Student: The target is a Peptococcaceae protein annotated as dinitrogenase iron-molybdenum cofactor, possibly just one domain of it.

Target sequence: MIRVAFCSQNGQYVDAHFASCPHLFVYEIGVRGARPLEKISFSEAEQGEEDRVARRLQALRGCSFLYCRQIGGPAAARLVQSGIYPLKAEAETTIAAASNRLEKLLQTNPPPWLKKQMFRKPIPEQSDVKGGSAHG

Starting minibinder: SKRYDKLFSRFDELLEKVKGQKLSEEEKERIAKEFIEENKDLLTEDEIEFFFEFFYTVLMVKLQNQ

Structure prediction before any mutation:
């Protein structure tokens, strides 16, 4: 099982920019399917882009992938350094379609580094209180 | 798998060729799309979109314009 987060306004499309997404929809995805795990929402009272990025990065602990509509290079590099691989979805990509692609990849012949992600254990303190605005 | 090893090896060669260039985000996206087209023989239909997204992210991270 891997954890994958989706930047989304409504939980249907991957349609939000990482640094300003209102919600992260987190799924567990594995060889037996995908299921919703949680929704993390962010307050608009955030102080600038660095605060927004830090809060979202903190909320993503234990995720293997992040799907977003847009992400800047510096933010993407920070995610990769934290073990989270960002994927920029094309227009009109649904969470269902992206989840299905990952599910099929895991079921068939995953690359070695993705196999490693499948066996990663969650960091024990990664699920902070579900309240949206997680600070870094 | 041997086909993934070949795919990543070919992408590493591409990275060396474009290293040091200042590329727009649109150009990075085009390069990733072209790479996938050229290497579709190594991918199933279900893998194409994922690896396009994956390699585009690699270009975005590795070729940041500073």
């Amino acid at each position: 099982m891997i954890r994958v987060a989706f930047c989304s306004q409504n939980g249907q499309y991957v349609d939000a920019h990482f640094a300003s997404c209102p919600h992260l929809f987190v799924y567990e995805i594995g060889v037996r399917g995908a299921r919703p795990l949680e929704k993390i929402s962010f307050s608009e009272a955030e102080q600038g882009e660095e605060d927004r990025v830090a809060r979202r990065l903190q909320a993503l602990r234990g995720c293997s992938f992040l799907y977003c509509r847009q992400i800047g290079g510096p933010a993407a590099a920070r995610l990769v350094q934290s073990g989270i691989y960002p994927l920029k979805a094309e227009a009109e990509t649904t969470i269902a379609a992206a989840s299905n692609r990952l599910e099929k990849l895991l079921q068939t012949n995953p690359p070695p580094w993705l196999k490693k992600q499948m066996f990663r254990k969650p960091i024990p303190e990664q699920s902070d209180v579900k309240g949206g605005s997680a600070h870094g | 798998s041997k086909r993934y090893d070949k795919l990543f090896s070919r992408f590493d060669e591409l990275l060396e060729k474009v290293k040091g260039q200042k590329l727009s985000e649109e150009e990075k996206e085009r390069i990733a799309k072209e790479f996938i087209e050229e290497n579709k023989d190594l991918l199933t239909e279900d893998e194409i979109e994922f690896f396009f997204e994956f390699f585009y992210t690699v270009l975005m991270v590795k070729l940041q314009n500073q």

How does this design sit?

Tutor: The structures and outcomes here come from computation, not measurement. The binder lays its third helix across target strands and neighbouring helices. Its Phe50 and Phe54 meet a hydrophobic patch including target Leu87 and Trp113, while its Glu53 pairs with target Tyr67 and Arg101. From the first helix, Tyr4 reaches the target loop around Asn109.

Student: The first trial is Glu49Ile+Tyr56Phe+Val61Ala. Binder Glu49 touches target Arg101 near the like-charged Glu90, Tyr56 hydrogen-bonds to target Lys88, and Val61 meets target Ala76 and Ala77. Is the prediction better, worse or a tie?

Tutor: Far better, so this becomes the current lead. Ile49 keeps the Arg101 contact, Phe56 rests against Lys88, and Ala61 also reaches target Val80. Binder Glu25 gains a salt bridge to Lys88. Less repulsion and a closer fit may both help, but this trial cannot separate the substitutions.

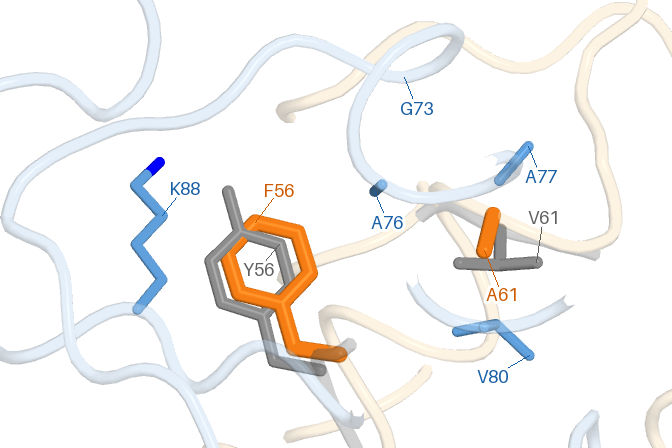
Val61Ala and Tyr56Phe near target Ala76, Ala77, Val80 and Lys88, with old side chains gray, new ones orange and target residues blue. Dashes in these pictures mark polar contacts in a single prediction; the text counts only contacts that most of the models share.

Student: Ala61 now sits against target Ala76, Ala77 and Val80. Would Ala61Ser make a stronger or weaker candidate?

Tutor: Much weaker, the prediction suggests. Ser61 keeps only Ala77, and binder contacts with target Leu87 and Leu105 thin out. A hydroxyl probably suits this nonpolar spot poorly.

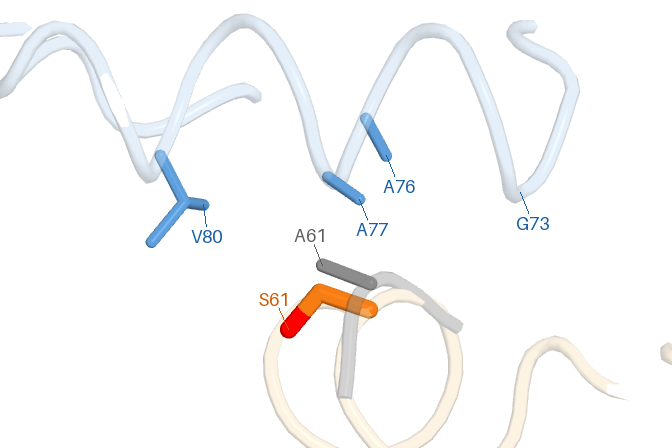
Ala61Ser beside target Gly73, Ala76, Ala77 and Val80.

Student: Thr57 hydrogen-bonds to the backbone of target Pro86 and touches Leu87 and Lys88. After Thr57Gly, how well should the binder bind?

Tutor: Probably better than before, and this becomes the current lead. Gly57 only grazes the target, but binder Glu53 gains a backbone-to-backbone hydrogen bond with Lys88. Removing the side chain may let the helix settle against that strand, outweighing glycine's usual cost to helix stability.

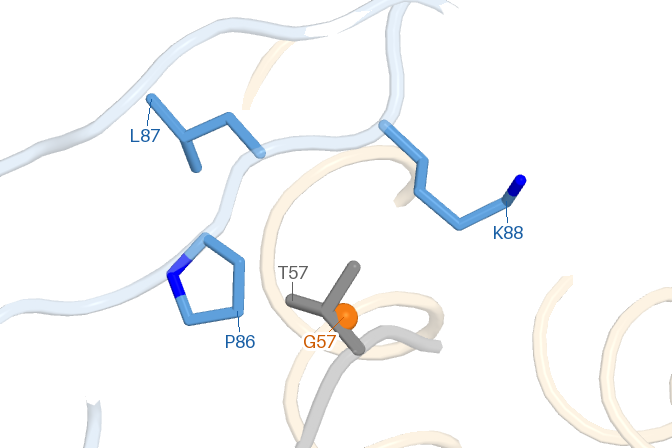
Thr57Gly beside target Pro86, Leu87 and Lys88.

Student: Glu27, in the second helix, has no lasting contact with the target. Is Glu27Asp a predicted gain in binding?

Tutor: No, it comes out neutral and is not kept. Asp27 carries the same charge and likewise stays off the interface.

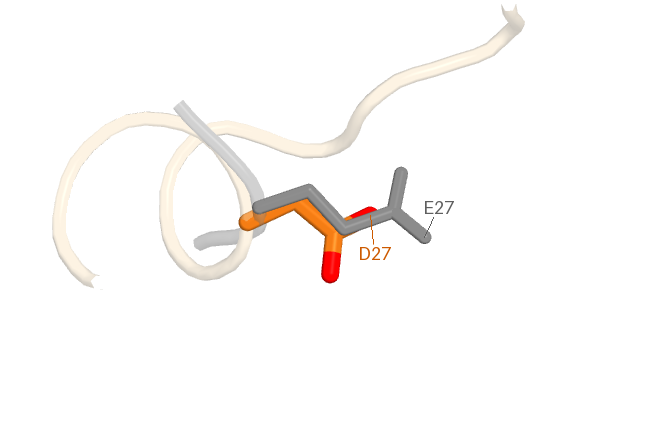
Glu27Asp, with no target residue close enough to draw.

Student: Glu25 bridges to target Lys88, Phe54 touches target Phe65, Tyr85, Leu87 and Trp113, and Ala61 meets target Ala76 and Val80. How would you tag Glu25Thr+Phe54Val+Ala61Trp?

Tutor: Predicted far worse, with no reliable placement on the target. Shrinking Phe54 could leave a cavity, tryptophan could crowd the target helix, and threonine cannot form a salt bridge. Their shares are unknown.

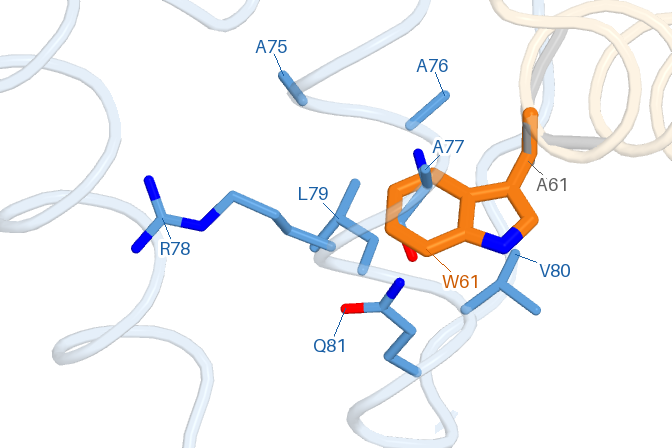
Ala61Trp laid onto the earlier design's pose, beside target Ala76, Ala77 and Val80.

Student: Asp5 has no regular partner, Phe50 nestles among target Phe65, Leu87, Leu102 and Leu105, and Ala61 faces target Ala76 and Val80. Is Asp5Glu+Phe50Glu+Ala61Tyr stronger or weaker?

Tutor: Much weaker in the modelling, which finds no dependable arrangement. Burying a charge at 50 and adding bulk at 61 are both plausible causes, though neither is isolated.

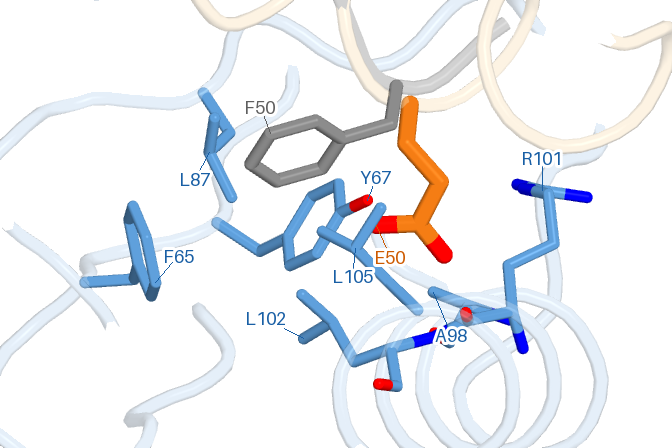
Phe50Glu laid onto the earlier design's pose, among target Phe65, Leu87, Leu102 and Leu105.

Student: Glu29, in the second helix, makes no consistent target contact. How well is Glu29Arg expected to bind?

Tutor: Probably better than before, making it the current lead. Arg29 forms a salt bridge with target Glu90. The long, positive side chain apparently turns an unused position into an extra attachment point.

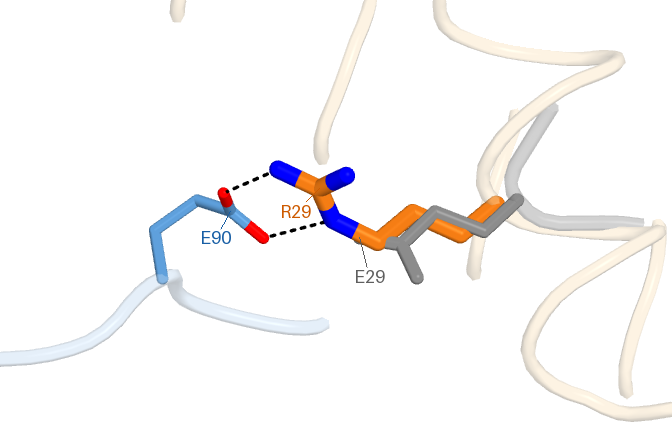
Glu29Arg beside target Glu90.

Student: Gln64, just beyond the third helix, touches target Gly73. Does Gln64Tyr count as a gain?

Tutor: No, predicted binding is neutral, so Gln64 stays. The ring also reaches target Pro74 and Ala77, and binder Asp46 bridges to target Lys104, but these peripheral contacts seem to add little.

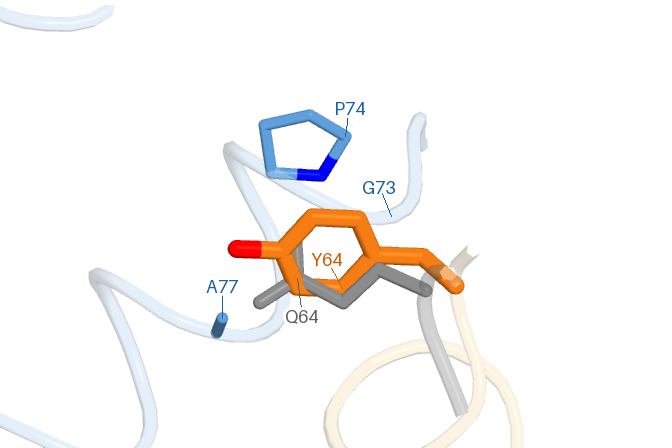
Gln64Tyr beside target Gly73, Pro74 and Ala77.

Student: Arg29 pairs with target Glu90, Asp46 touches target Arg101, and Phe56 lies against target Lys88. Is Arg29Lys+Asp46Ser+Phe56His better, worse or tied?

Tutor: Worse, by prediction. Lys29 keeps the bridge and His56 still meets Lys88, but Ser46 loses touch with the target, as do binder Glu47 with Leu105 and Met60 with Lys88. Looser packing may be responsible, though no single substitution can be blamed.

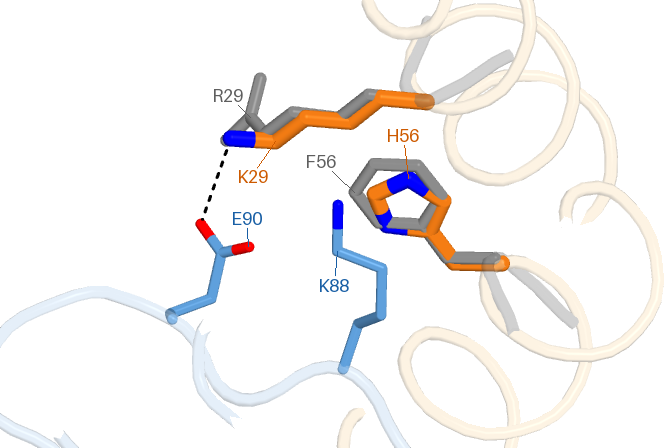
Phe56His and Arg29Lys beside target Lys88 and Glu90.

Student: Glu25 has its salt bridge to target Lys88. Would Glu25Asp be stronger or weaker?

Tutor: Neither; it is predicted to be equivalent and is not adopted. The shorter Asp25 loses the bridge and merely brushes target Gln70, suggesting that this pairing is dispensable.

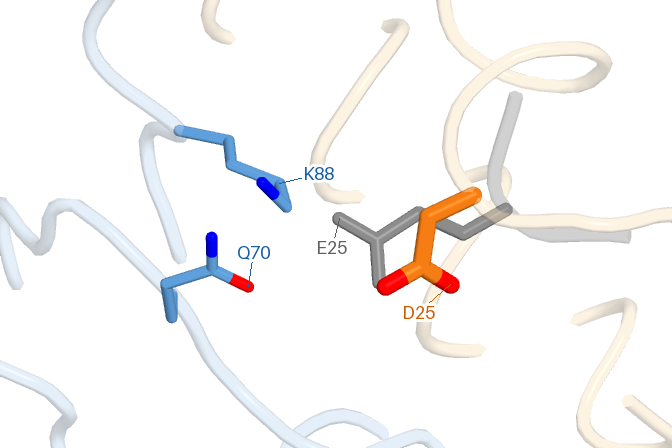
Glu25Asp near target Gln70 and Lys88.

Student: Arg29 reaches target Glu90. What binding is expected after Arg29Thr?

Tutor: Probably far poorer than before. Thr29 has no lasting partner, and binder Glu53 loses its backbone hydrogen bond to target Lys88 and its contact with Ala89. The bridge may help hold the binder against this stretch.

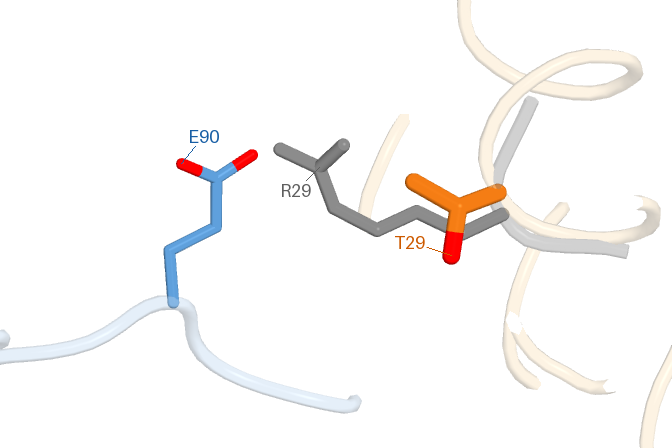
Arg29Thr near target Glu90.

Student: Val58 only skims target Tyr85. Should Val58Met be considered a gain?

Tutor: No, computed binding is neutral, and Val58 remains. Met58 reaches target Val80 and Tyr85, and binder Asp46 trades target Arg101 for Lys104, while Glu47 leaves target Leu105. Gains and losses may cancel.

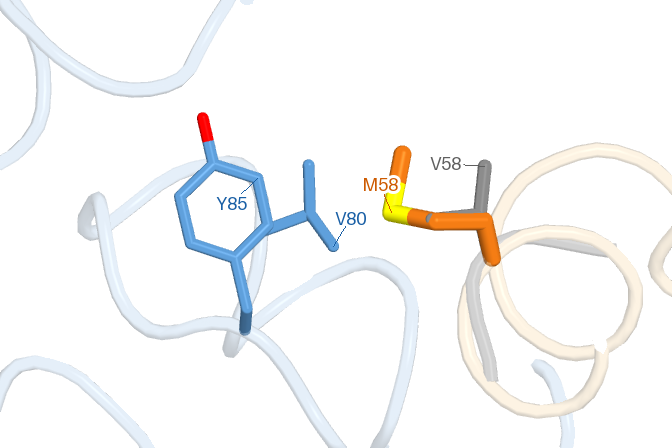
Val58Met beside target Val80 and Tyr85.

Student: Asp46 touches target Arg101, Met60 target Lys88, and Gln64 target Gly73. Which tag fits Asp46Asn+Met60Ile+Gln64Tyr?

Tutor: A predicted tie, leaving the current lead unchanged. Asn46 moves to target Lys104, Ile60 adds Ile71, and Tyr64 adds Pro74, while binder Glu47 loses Leu105. These positions seem to tolerate this combination.

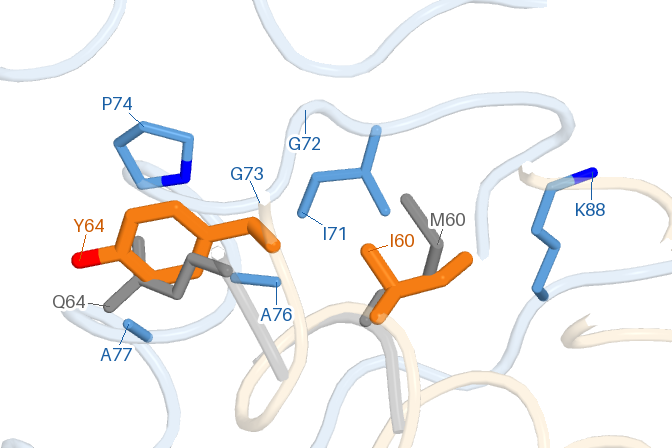
Met60Ile and Gln64Tyr near target Ile71, Gly73, Pro74 and Lys88.

Student: Glu53 hydrogen-bonds to target Tyr67, forms a salt bridge with Arg101, and lies along Leu87 to Ala89. Is Glu53Tyr a stronger or weaker candidate?

Tutor: Far weaker, it seems, since the model cannot place it with confidence. Tyrosine lacks the charge to pair with Arg101, and its ring is probably too bulky for this site.

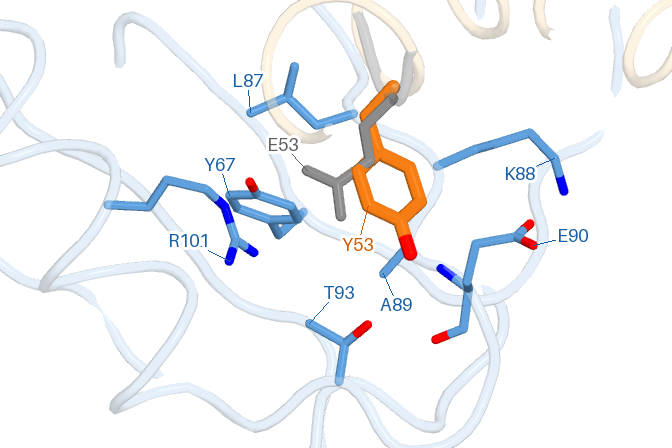
Glu53Tyr laid onto the earlier design's pose, near target Tyr67, Leu87, Lys88 and Arg101.

Student: Tyr4 hydrogen-bonds to the backbone of target Asn109 and touches Pro110 and Pro111. Glu25 pairs with target Lys88, and Ile49 meets target Arg101. How well should Tyr4Phe+Glu25Trp+Ile49Glu bind?

Tutor: Probably less well than before. Phe4 keeps only Pro111, Trp25 makes glancing contacts, and Glu49 still touches Arg101, which binder Asp46 leaves. The missing tyrosine hydroxyl or the acid restored at 49 could matter. The lost bridge is a less likely cause, given Glu25Asp.

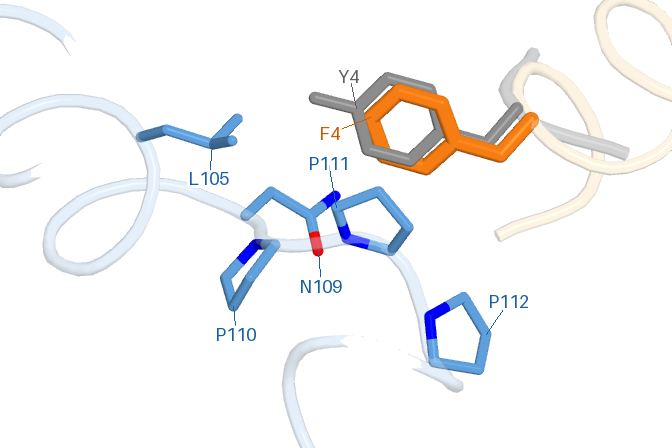
Tyr4Phe beside target Asn109, Pro110 and Pro111.

Student: Glu38, in the second helix, has no regular target partner. Does Glu38Asp gain binding?

Tutor: No, the prediction is neutral, and Glu38 stays. Asp38 does not engage the target either, so the interface probably sees no difference.

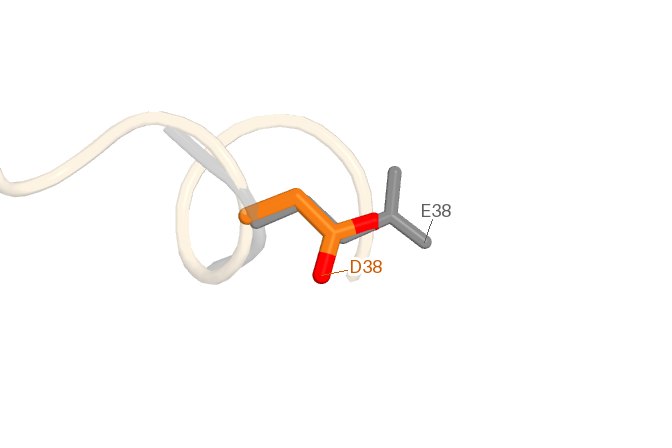
Glu38Asp, with no target residue near enough to draw.

Student: Ala61 rests against target Ala76 and Val80. Is Ala61Val better, worse or a tie?

Tutor: Predicted worse. Val61 adds target Ala77, but binder Phe54 loses target Phe65. The branched side chain may prop the helix away, which suggests that Val61Ala contributed to the first trial's gain.

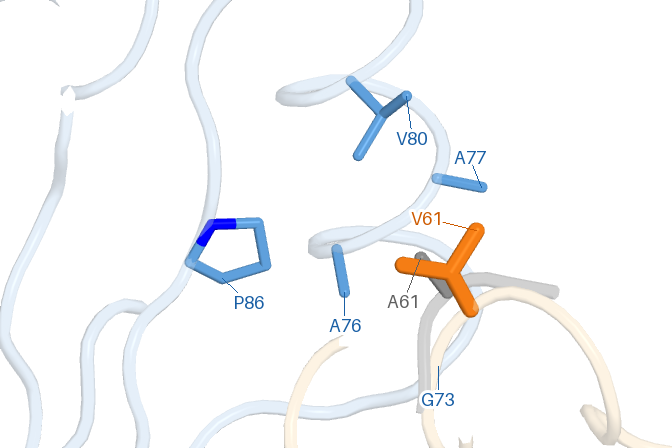
Ala61Val beside target Ala76, Ala77 and Val80.

Student: Met60 lies against target Lys88. Would Met60Arg be stronger or weaker?

Tutor: Much weaker, by prediction, with no trustworthy bound position. A positive charge next to Lys88 is probably repelled, whereas uncharged isoleucine was tolerated here in combination.

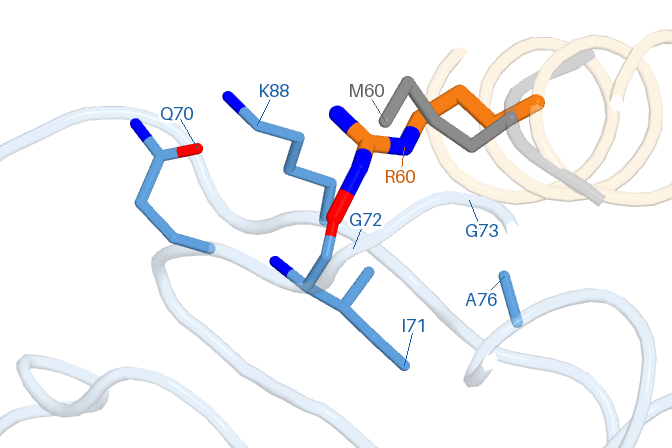
Met60Arg near target Gln70, Ile71, Ala76 and Lys88.

Student: Arg29 holds its bridge to target Glu90. What binding is predicted after Arg29Ser?

Tutor: Probably poorer than before, so Arg29 stays. Short, uncharged Ser29 loses the bridge, as threonine does. Why threonine costs more is uncertain, although only that variant also loses Glu53 contacts.

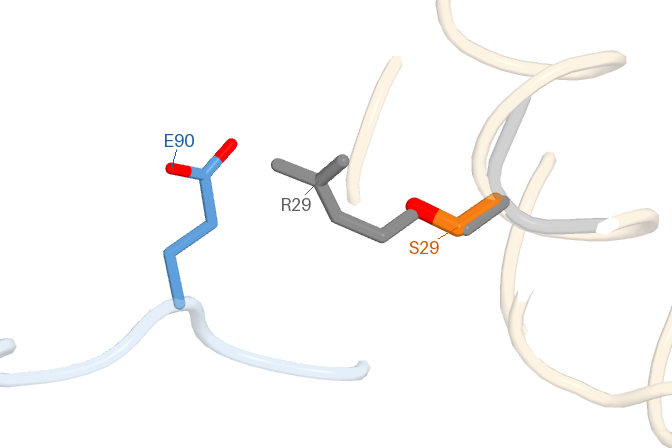
Arg29Ser near target Glu90.

Student: Which design comes out best overall?

Tutor: The one carrying Glu29Arg+Glu49Ile+Tyr56Phe+Thr57Gly+Val61Ala. It is predicted to bind far better than the start, with a confidently modelled interface.

Final sequence: SKRYDKLFSRFDELLEKVKGQKLSEEEKRRIAKEFIEENKDLLTEDEIIFFFEFFFGVLMAKLQNQ

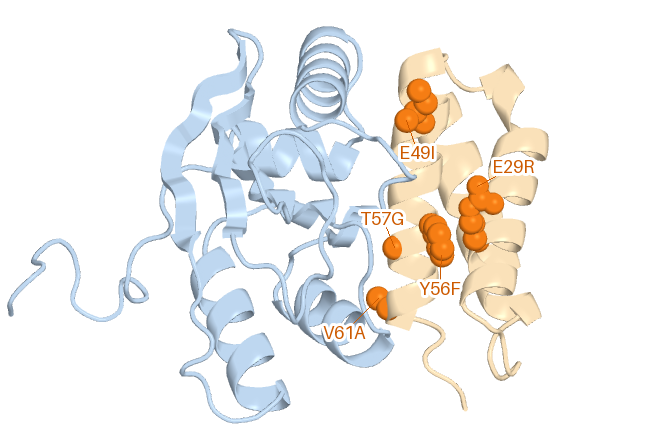
The whole final complex, with the target pale blue, the binder pale orange and side chains that differ from the start as orange spheres.

Student: What does this target want from a binder?

Tutor: The predictions favor a closely seated helix, with Glu53 meeting target Tyr67 and Arg101, and Phe50 and Phe54 filling the hydrophobic patch around target Phe65 and Leu87. They favor little bulk where the surfaces approach, with glycine at 57 and alanine at 61, and a long positive side chain at 29 to reach target Glu90.

Tyr4, Ile49 and Phe56 look worth keeping, although, like Phe50 and Phe54, they were only changed in combinations. Extra contacts from 58 or 64 bring no predicted benefit. The modelling argues against serine or larger residues at 61, tyrosine at 53, short uncharged residues at 29, and a positive charge at 60 beside target Lys88.